Interviewer: What surface of the target does this nanobody cover?

Designer: A mostly helical face of a DUF7344 domain-containing protein from an unclassified Halogeometricum, where charged side chains surround histidines and exposed hydrophobic residues. All structures and binding effects here are computed, not measured.

Interviewer: The target sequence is: MTDSRPEQTSAPPSESGSALDSPPQDACYDVLADRRRRYAVESLGECQTPMAVADLADEVAAREHAAPLADVSDEERERVLISLHHLHLPKLADWEVVEYARERGNVSLTPEGERVRAFLDDVTDVLL

The starting nanobody is: EVQLVESGGGLVQAGGSLRLSCVASGITFSNSLNAWYRQPPGNERDWVATIEGDDYNQADSVKGRFTVSRDNAKNTLYLQMNSLEPEDTATYYCWDHDTNIWGQGTLVTVSS

Computed backbone of the complex, before any changes:
């Protein structure tokens, strides 16, 4: 009856216990490669979680436009929301960066997600 | 006028493959947010896969079996469906977010 789903995500084993000597994981590069995913991870680290996905979409949309949310069209806010639900949050969950409760519309960073965020902050400072 | 036309549906045995096409006119797919949905008989329309730019994803129920892609020269989105199962039987629809336009749908029937 039950459906214990042992197909763990394809993500490589996460070893967070040795954060100081951990090399960047594939998730760090995957998050770094997409600007919207970076903004999502940043917003989750700055806000109290679990966060409603609709609120996350608004934070991301505002960051992308470098403008107050009031200056972002409803259509663009909806596009960000759909892309988070369909593309980015499922991928971030597969990479174990977030816990994504699709039915409840909530998302939060995992401990691995906190490490990814810290790495991205360091890389961003070095590169610019 | 924006128009989306799906094709490629049909009857296929379980384990088989089909490729669906969605040809657009009046819009360009190259940076659009587009999706495939399906409506099983007697049920609500369910999300199948989404593509935005070069990034894409699919629903867990079809993960590893379905792939969405785009051919910019033909302004066409594709849904490659492999390892088909009877529960994949549905009318499949192409959708464009920015115009909120749907195609007419193409029926896929998977027999066991």
């Amino acid at each position: 009856m039950t459906d214990s789903r042992p197909e763990q995500t394809s993500a490589p084993p996460s070893e967070s216990g040795s954060a100081l000597d951990s090399p960047p994981q594939d998730a760090c590069y995957d998050v770094l490669a997409d600007r919207r995913r970076r903004y999502a991870v940043e917003s989750l680290g700055e806000c109290q979680t679990p966060m409603a996905v609709a609120d996350l979409a608004d934070e991301v949309a505002a960051r992308e436009h470098a403008a107050p949310l009031a200056d972002v069209s409803d259509e663009e806010r909806e596009r960000v929301l759909i892309s988070l639900h369909h593309l980015h949050l499922p991928k971030l969950a597969d990479w174990e960066v977030v816990e994504y409760a699709r039915e409840r519309g909530n998302v939060s960073l995992t401990p691995e997600g906190e490490r990814v965020r810290a790495f991205l902050d360091d890389v961003t400072d070095v590169l610019l | 006028e924006v128009q989306l036309v799906e094709s490629g549906g049909g009857l296929v045995q379980a384990g088989g493959s089909l490729r669906l096409s969605c040809v657009a006119s009046g819009i360009t797919f190259s940076n659009s947010l587009n999706a495939w949905y399906r409506q099983p008989p007697g049920n609500e329309r369910d999300w199948v896969a989404t593509i935005e730019g070069d990034d894409y994803n699919q629903a867990d129920s079809v993960k590893g079996r379905f792939t969405v892609s785009r051919d910019n020269a033909k302004n066409t989105l594709y849904l490659q469906m492999n390892s088909l199962e009877p529960e994949d039987t549905a009318t499949y629809y192409c959708w464009d977010h920015d115009t909120n336009i749907w195609g007419q749908g193409t029926l896929v029937t998977v027999s066991s």

Numbering runs sequentially along each chain, with no antibody scheme. The first edit is Y56T, in CDR2, where Tyr56 has a backbone hydrogen bond to target Lys91. Is predicted affinity enhanced over the start?

Designer: No, diminished. Thr56 only grazes target Leu87 and Lys91, and binder Asn57 stops resting against Lys91. The tyrosine may help position this stretch of backbone.

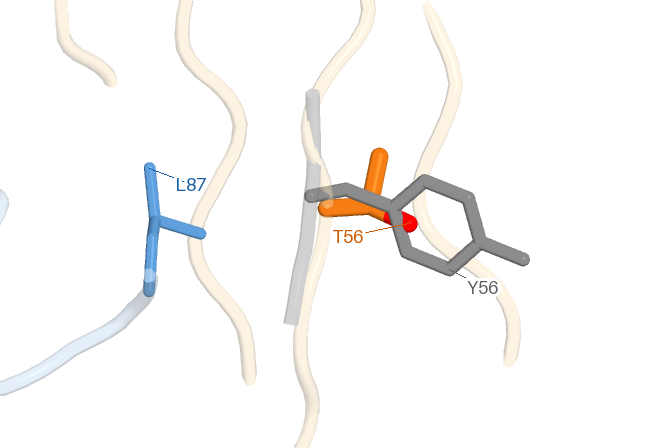
Y56T beside target Leu87, with the old side chain gray, the new one orange and the target blue. In every panel, a dashed line is a polar contact in that particular model; the text follows the consensus of the predictions, so the two can differ.

Interviewer: In CDR2, Thr50 hydrogen-bonds to target His86 and lies against it and Leu87, while Glu52 forms salt bridges with target Arg36 and Arg79. Good or bad for binding: T50G+E52Q?

Designer: Very bad, by prediction. No reliable pose emerges. Losing the threonine side chain or the negative charge could be responsible, but this mutant cannot separate them.

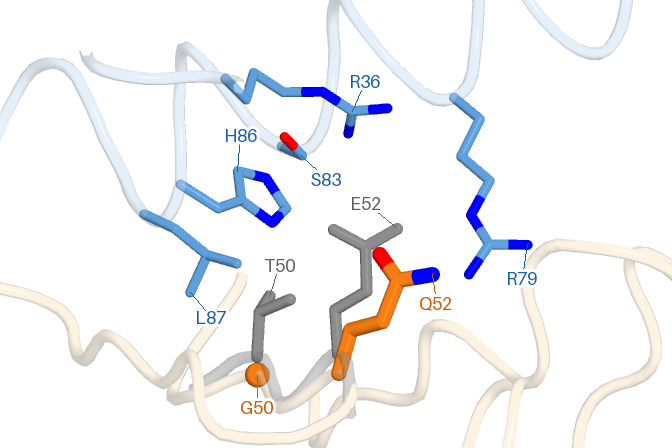
T50G+E52Q laid onto the earlier pose, with target Arg36, Arg79, His86 and Leu87.

Interviewer: Ser32 in CDR1 brushes target Arg79. Asp55 in CDR2 pairs with target Arg37 and Lys91 but sits near the like-charged Asp34. Does S32R+D55Y bind less or more avidly than the running best?

Designer: Far less avidly, the prediction says, with no dependable pose. Arg32 might repel target Arg79, or the tyrosine might crowd its site.

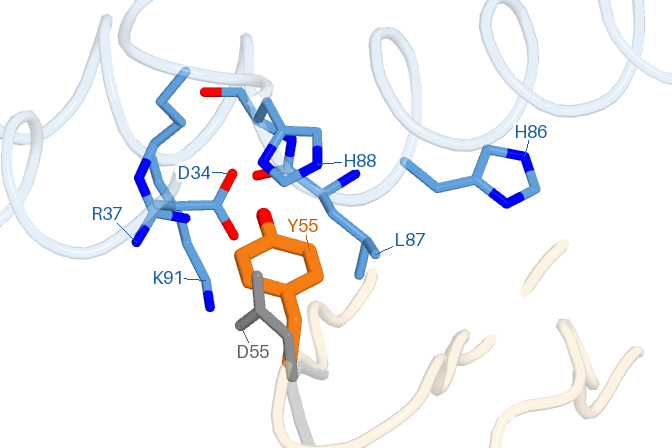
D55Y laid onto the earlier pose, with target Asp34, Arg37, Leu87 and Lys91.

Interviewer: T50A alone trims the threonine that meets target His86 and Leu87. I need a binder at least as good as the running best. Does it clear that bar?

Designer: No, it is predicted to fall far short, and cannot be placed with confidence. Alanine lacks the hydroxyl and some bulk, so it probably gives up both hydrogen bonding and packing.

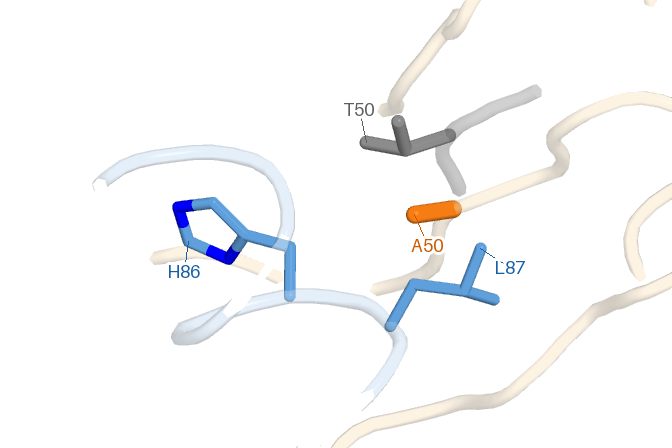
T50A with target His86 and Leu87.

Interviewer: D55I removes the binder's charge beside target Asp34, Arg37 and Lys91. Is affinity enhanced?

Designer: No, predicted affinity is comparable, so the start remains the running best. Ile55 leans on target Leu87, binder Glu52 gains a hydrogen bond to target Ser83, and binder Asn57 loses its packing against Lys91. New contacts and relief from repulsion may offset the lost salt bridges.

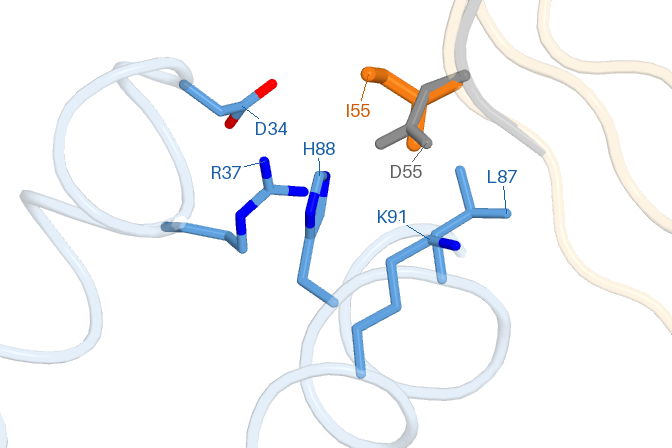
D55I with target Asp34, Arg37, Leu87 and Lys91.

Interviewer: D55N turns that same aspartate, bridged to target Arg37 and Lys91, into an amide. Good or bad for binding?

Designer: Good, as modelled, and it becomes the running best. Asn55 hydrogen-bonds to target Asp34 and Arg37 and nestles against Leu87 and His88. Binder Glu52 gains the bond to target Ser83, though binder Asn57 and Lys63 lose contacts with target Lys91 and Asp94, respectively. An amide both donates and accepts hydrogen bonds, which likely suits a site holding opposite charges.

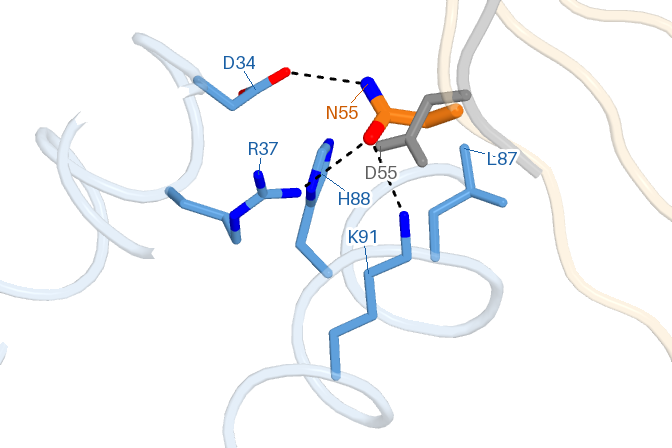
D55N with target Asp34, Arg37, Leu87 and His88.

Interviewer: Binder Glu52 now engages target Arg36, Arg79 and Ser83. Does the E52R mutant bind less or more avidly?

Designer: It is expected to bind far less avidly, and has no trustworthy pose. A positive charge facing those arginines probably turns attraction into repulsion.

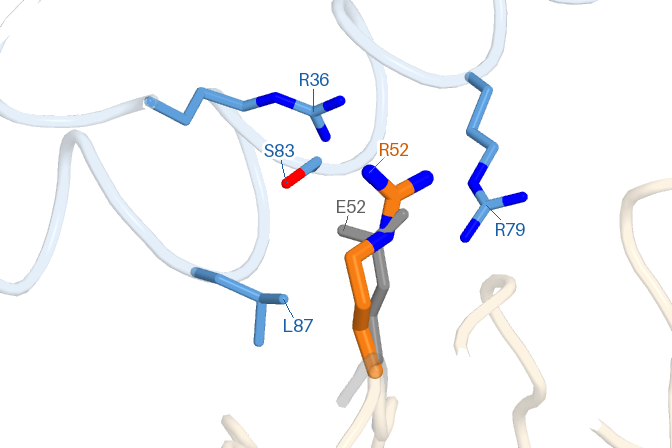
E52R laid onto the earlier pose, with target Arg36, Arg79 and Ser83.

Interviewer: Binder Tyr56 now only skims target Leu87 and Lys91, while His97 in CDR3 rests on target Glu75 and Arg79. Does Y56T+H97F at least match the running best?

Designer: Yes, it is predicted to surpass it, and both edits carry forward. Phe97 spreads across target Arg5, Glu75, Glu78, Arg79 and Ile82, with a backbone hydrogen bond to Arg5. Thr56 stays marginal. Binder Asn31 loses its backbone bond to target Arg79, and binder Leu33 its packing against Ser83. The broader packing of Phe97 is a plausible cause, since Y56T alone fares worse in the starting design, but H97F is never tested alone.

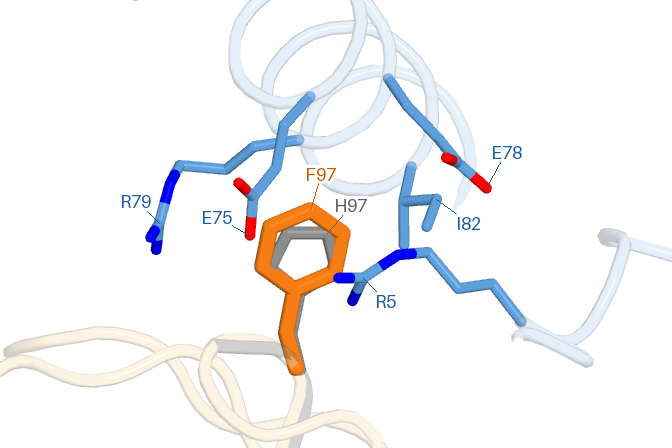
H97F, with the old binder laid onto the new pose, near target Arg5, Glu75, Glu78, Arg79 and Ile82.

Interviewer: Leu33 in CDR1 sits against target Arg79 and Ile82. Does L33K enhance affinity?

Designer: No, predicted affinity is greatly diminished, and no convincing pose appears. Lysine likely suits neither the hydrophobic isoleucine nor the positive arginine.

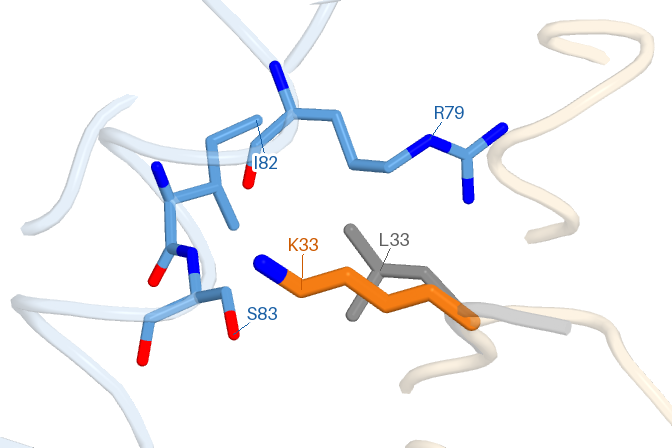
L33K laid onto the earlier pose, with target Arg79, Ile82 and Ser83.

Interviewer: F97W enlarges the ring covering target Arg5 and the helix from Glu75 to Ile82. Good or bad?

Designer: Bad for predicted binding. Trp97 keeps target Glu78, Arg79 and Ile82 but loses Arg5 and Glu75, although binder Asn31 regains its bond to Arg79. The larger ring may fit this surface less well.

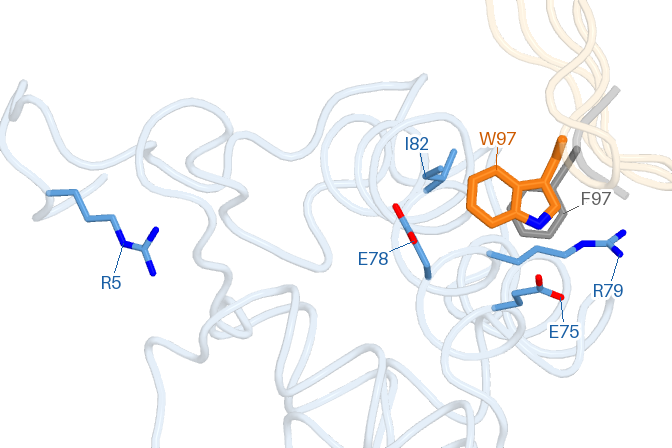
F97W with target Arg5, Glu75, Glu78, Arg79 and Ile82.

Interviewer: N55K replaces the amide bonded to target Asp34 and Arg37. Less avid or more?

Designer: Far less avid, as computed. The binder adopts a different pose, in which Lys55 finds no lasting partner. A long, positive side chain may be unwelcome near target Arg37 and Lys91.

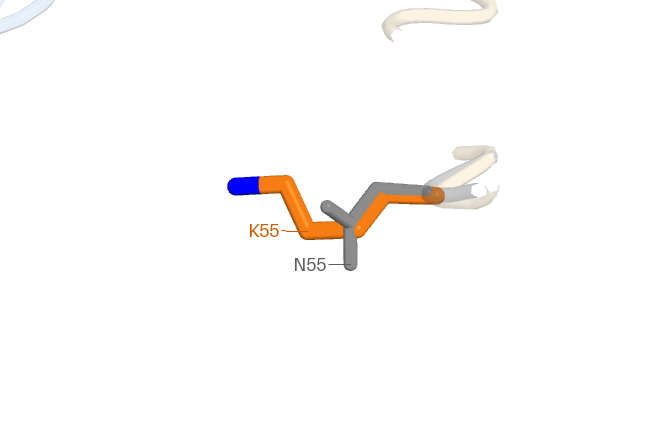
N55K, with the old binder laid onto the new pose and no target residue near enough to draw.

Interviewer: Binder Glu52 holds target Arg36, Arg79 and Ser83. Asp98 in CDR3 also pairs with Arg79, close to the target's like-charged Glu75. Does E52F+D98Q clear the bar of the running best?

Designer: No, it falls far short in the prediction. The pose changes, with Phe52 against target Leu20 and Leu127, and Gln98 hydrogen-bonded to the Leu127 backbone. Removing both acids probably releases the binder from the arginines, though their shares are unknown.

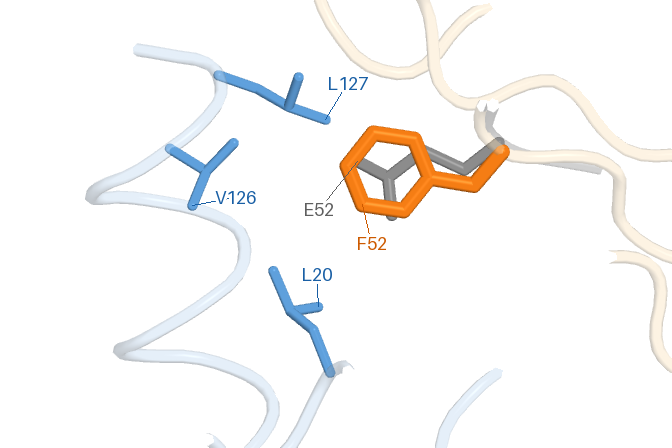
E52F, with the old binder laid onto the new pose, near target Leu20, Val126 and Leu127.

Interviewer: E52I changes only that glutamate, the partner of target Arg36, Arg79 and Ser83. Is affinity enhanced?

Designer: No, modelled affinity drops sharply, and the placement is uncertain. Isoleucine adds no repelling charge, which suggests that the glutamate's own polar contacts matter.

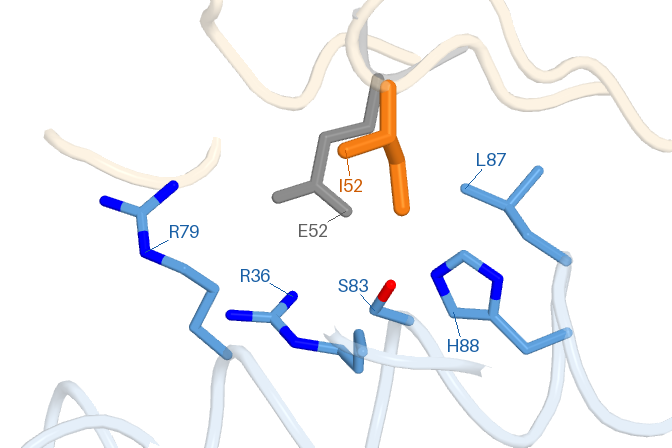
E52I laid onto the earlier pose, with target Arg36, Arg79 and Ser83.

Interviewer: Asn100 in CDR3 hydrogen-bonds to target Asp3 and lies against Arg5. Is N100D good or bad for binding?

Designer: Very bad, according to the prediction. The binder sits differently, with Asp100 just brushing target Arg35. Repulsion from target Asp3 may help unsettle the earlier pose.

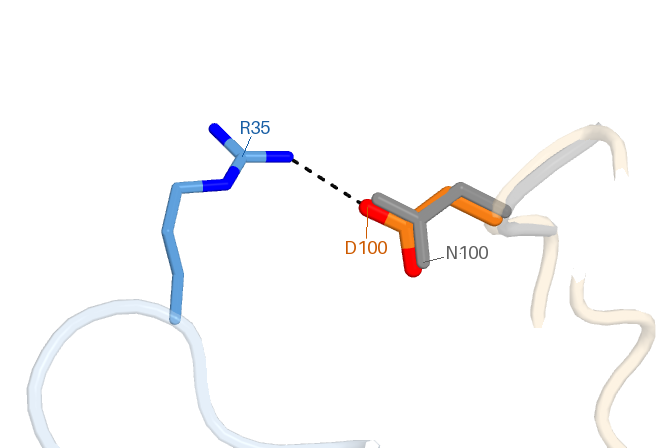
N100D, with the old binder laid onto the new pose, near target Arg35.

Interviewer: Asn57 in CDR2 hydrogen-bonds to the backbone of target His86 and rests on Leu87. Does N57G bind less or more avidly?

Designer: More avidly, by prediction, so it joins the running best. Gly57 hardly meets either residue, while the salt bridge from framework Lys63 to target Asp94 returns. Glycine might let the backbone settle more comfortably, but the local contacts don't explain the gain.

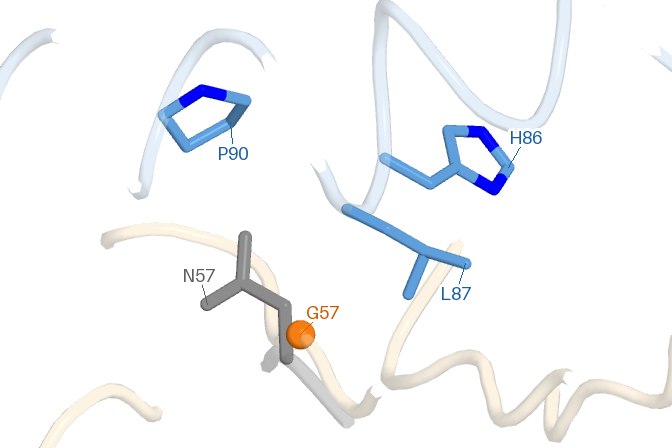
N57G with target His86, Leu87 and Pro90.

Interviewer: T50V keeps the shape of the threonine that bonds to target His86 and touches Leu87. Is it at least as good as the running best?

Designer: No, it is predicted to fall far short. Val50 preserves the packing but not the hydrogen bond, and framework Trp47 loses its own bond to His86. With only a hydroxyl swapped for a methyl, those polar contacts look decisive.

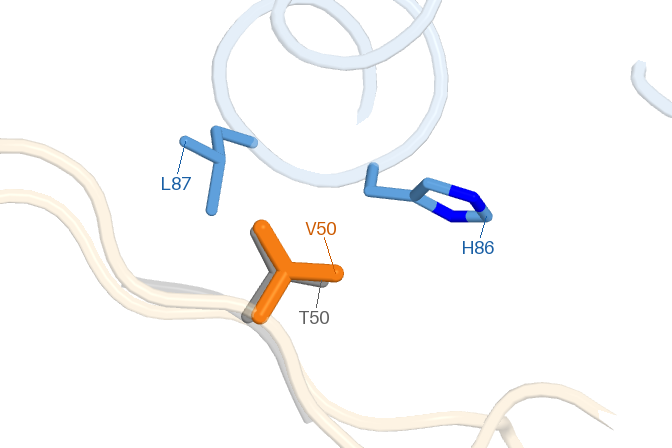
T50V with target His86 and Leu87.

Interviewer: D98N neutralizes the aspartate paired with target Arg79. Does that enhance affinity?

Designer: No, computed affinity is comparable, and Asp98 stays. Asn98 makes only glancing contact with Arg79, so this salt bridge seems to add little overall.

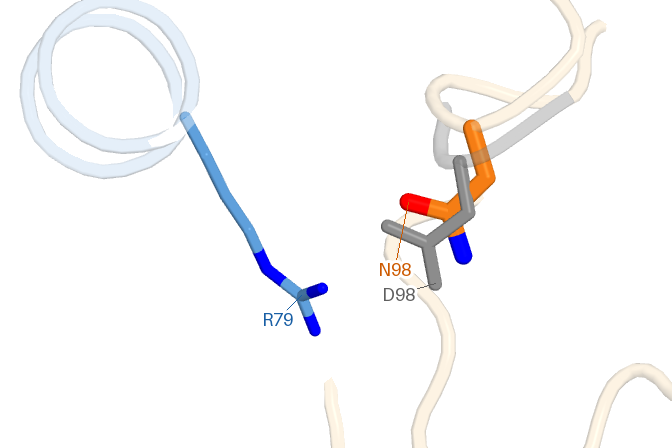
D98N with target Arg79.

Interviewer: Binder Asn55 bonds to target Asp34 and Arg37 and sits against Leu87 and His88. Good or bad: N55R?

Designer: Very bad for expected binding, with no well-defined pose. As with lysine, length and positive charge probably conflict with target Arg37 and Lys91.

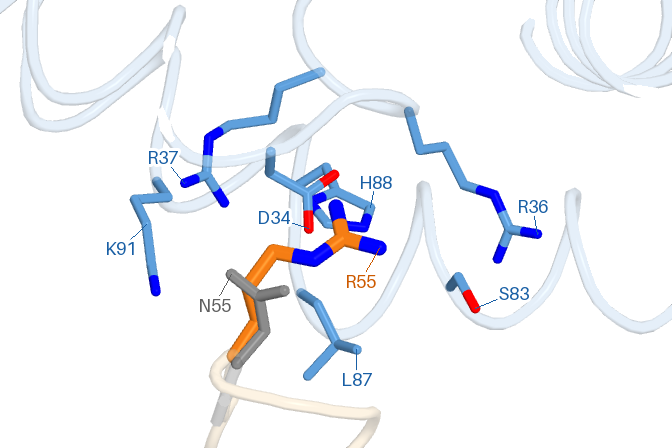
N55R laid onto the earlier pose, with target Asp34, Arg37, His88 and Lys91.

Interviewer: T50V+F97W alters the threonine at target His86 and Leu87, and the ring over target Glu75, Glu78, Arg79 and Ile82. Less avid or more?

Designer: Far less avid, as predicted. Both new residues keep those packing partners, but Val50 lacks the hydrogen bond, and binder Leu33 comes off target Arg79. Each edit is unfavorable separately, and T50V could account for much of the loss.

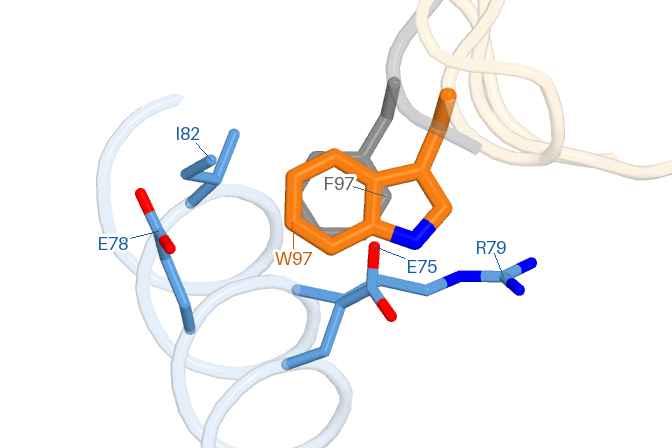
F97W with target Glu75, Glu78, Arg79 and Ile82.

Interviewer: Which design is best overall?

Designer: The one carrying D55N+Y56T+N57G+H97F. It is predicted to bind far better than the start, and its interface is modelled with confidence.

Its sequence is: EVQLVESGGGLVQAGGSLRLSCVASGITFSNSLNAWYRQPPGNERDWVATIEGDNTGQADSVKGRFTVSRDNAKNTLYLQMNSLEPEDTATYYCWDFDTNIWGQGTLVTVSS

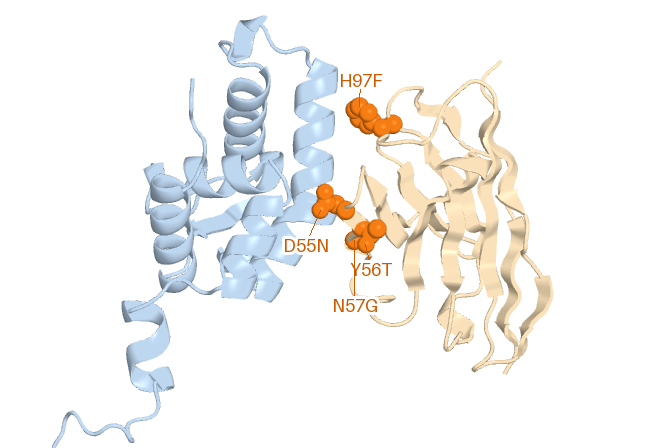
The final complex, with the target pale blue, the binder pale orange and side chains that differ from the start as orange spheres.

Interviewer: What does this target want from a binder?

Designer: The predictions favor precise polar contacts from CDR2. Binder Thr50 offers a hydroxyl to target His86, supported by framework Trp47. Binder Glu52 supplies an acid for target Arg36 and Ser83. Position 55 does best with a small neutral amide between target Asp34 and Arg37.

Beside these, they favor hydrophobic packing from binder Leu33 and Phe97 over target Arg79 and Ile82. Binder position 57 does better with glycine than asparagine, and 98 tolerates losing its charge. They argue against positive side chains at binder positions 33, 52 and 55, hydrophobic ones at 52, aspartate at 100, tryptophan at 97, and losing the hydroxyl at 50.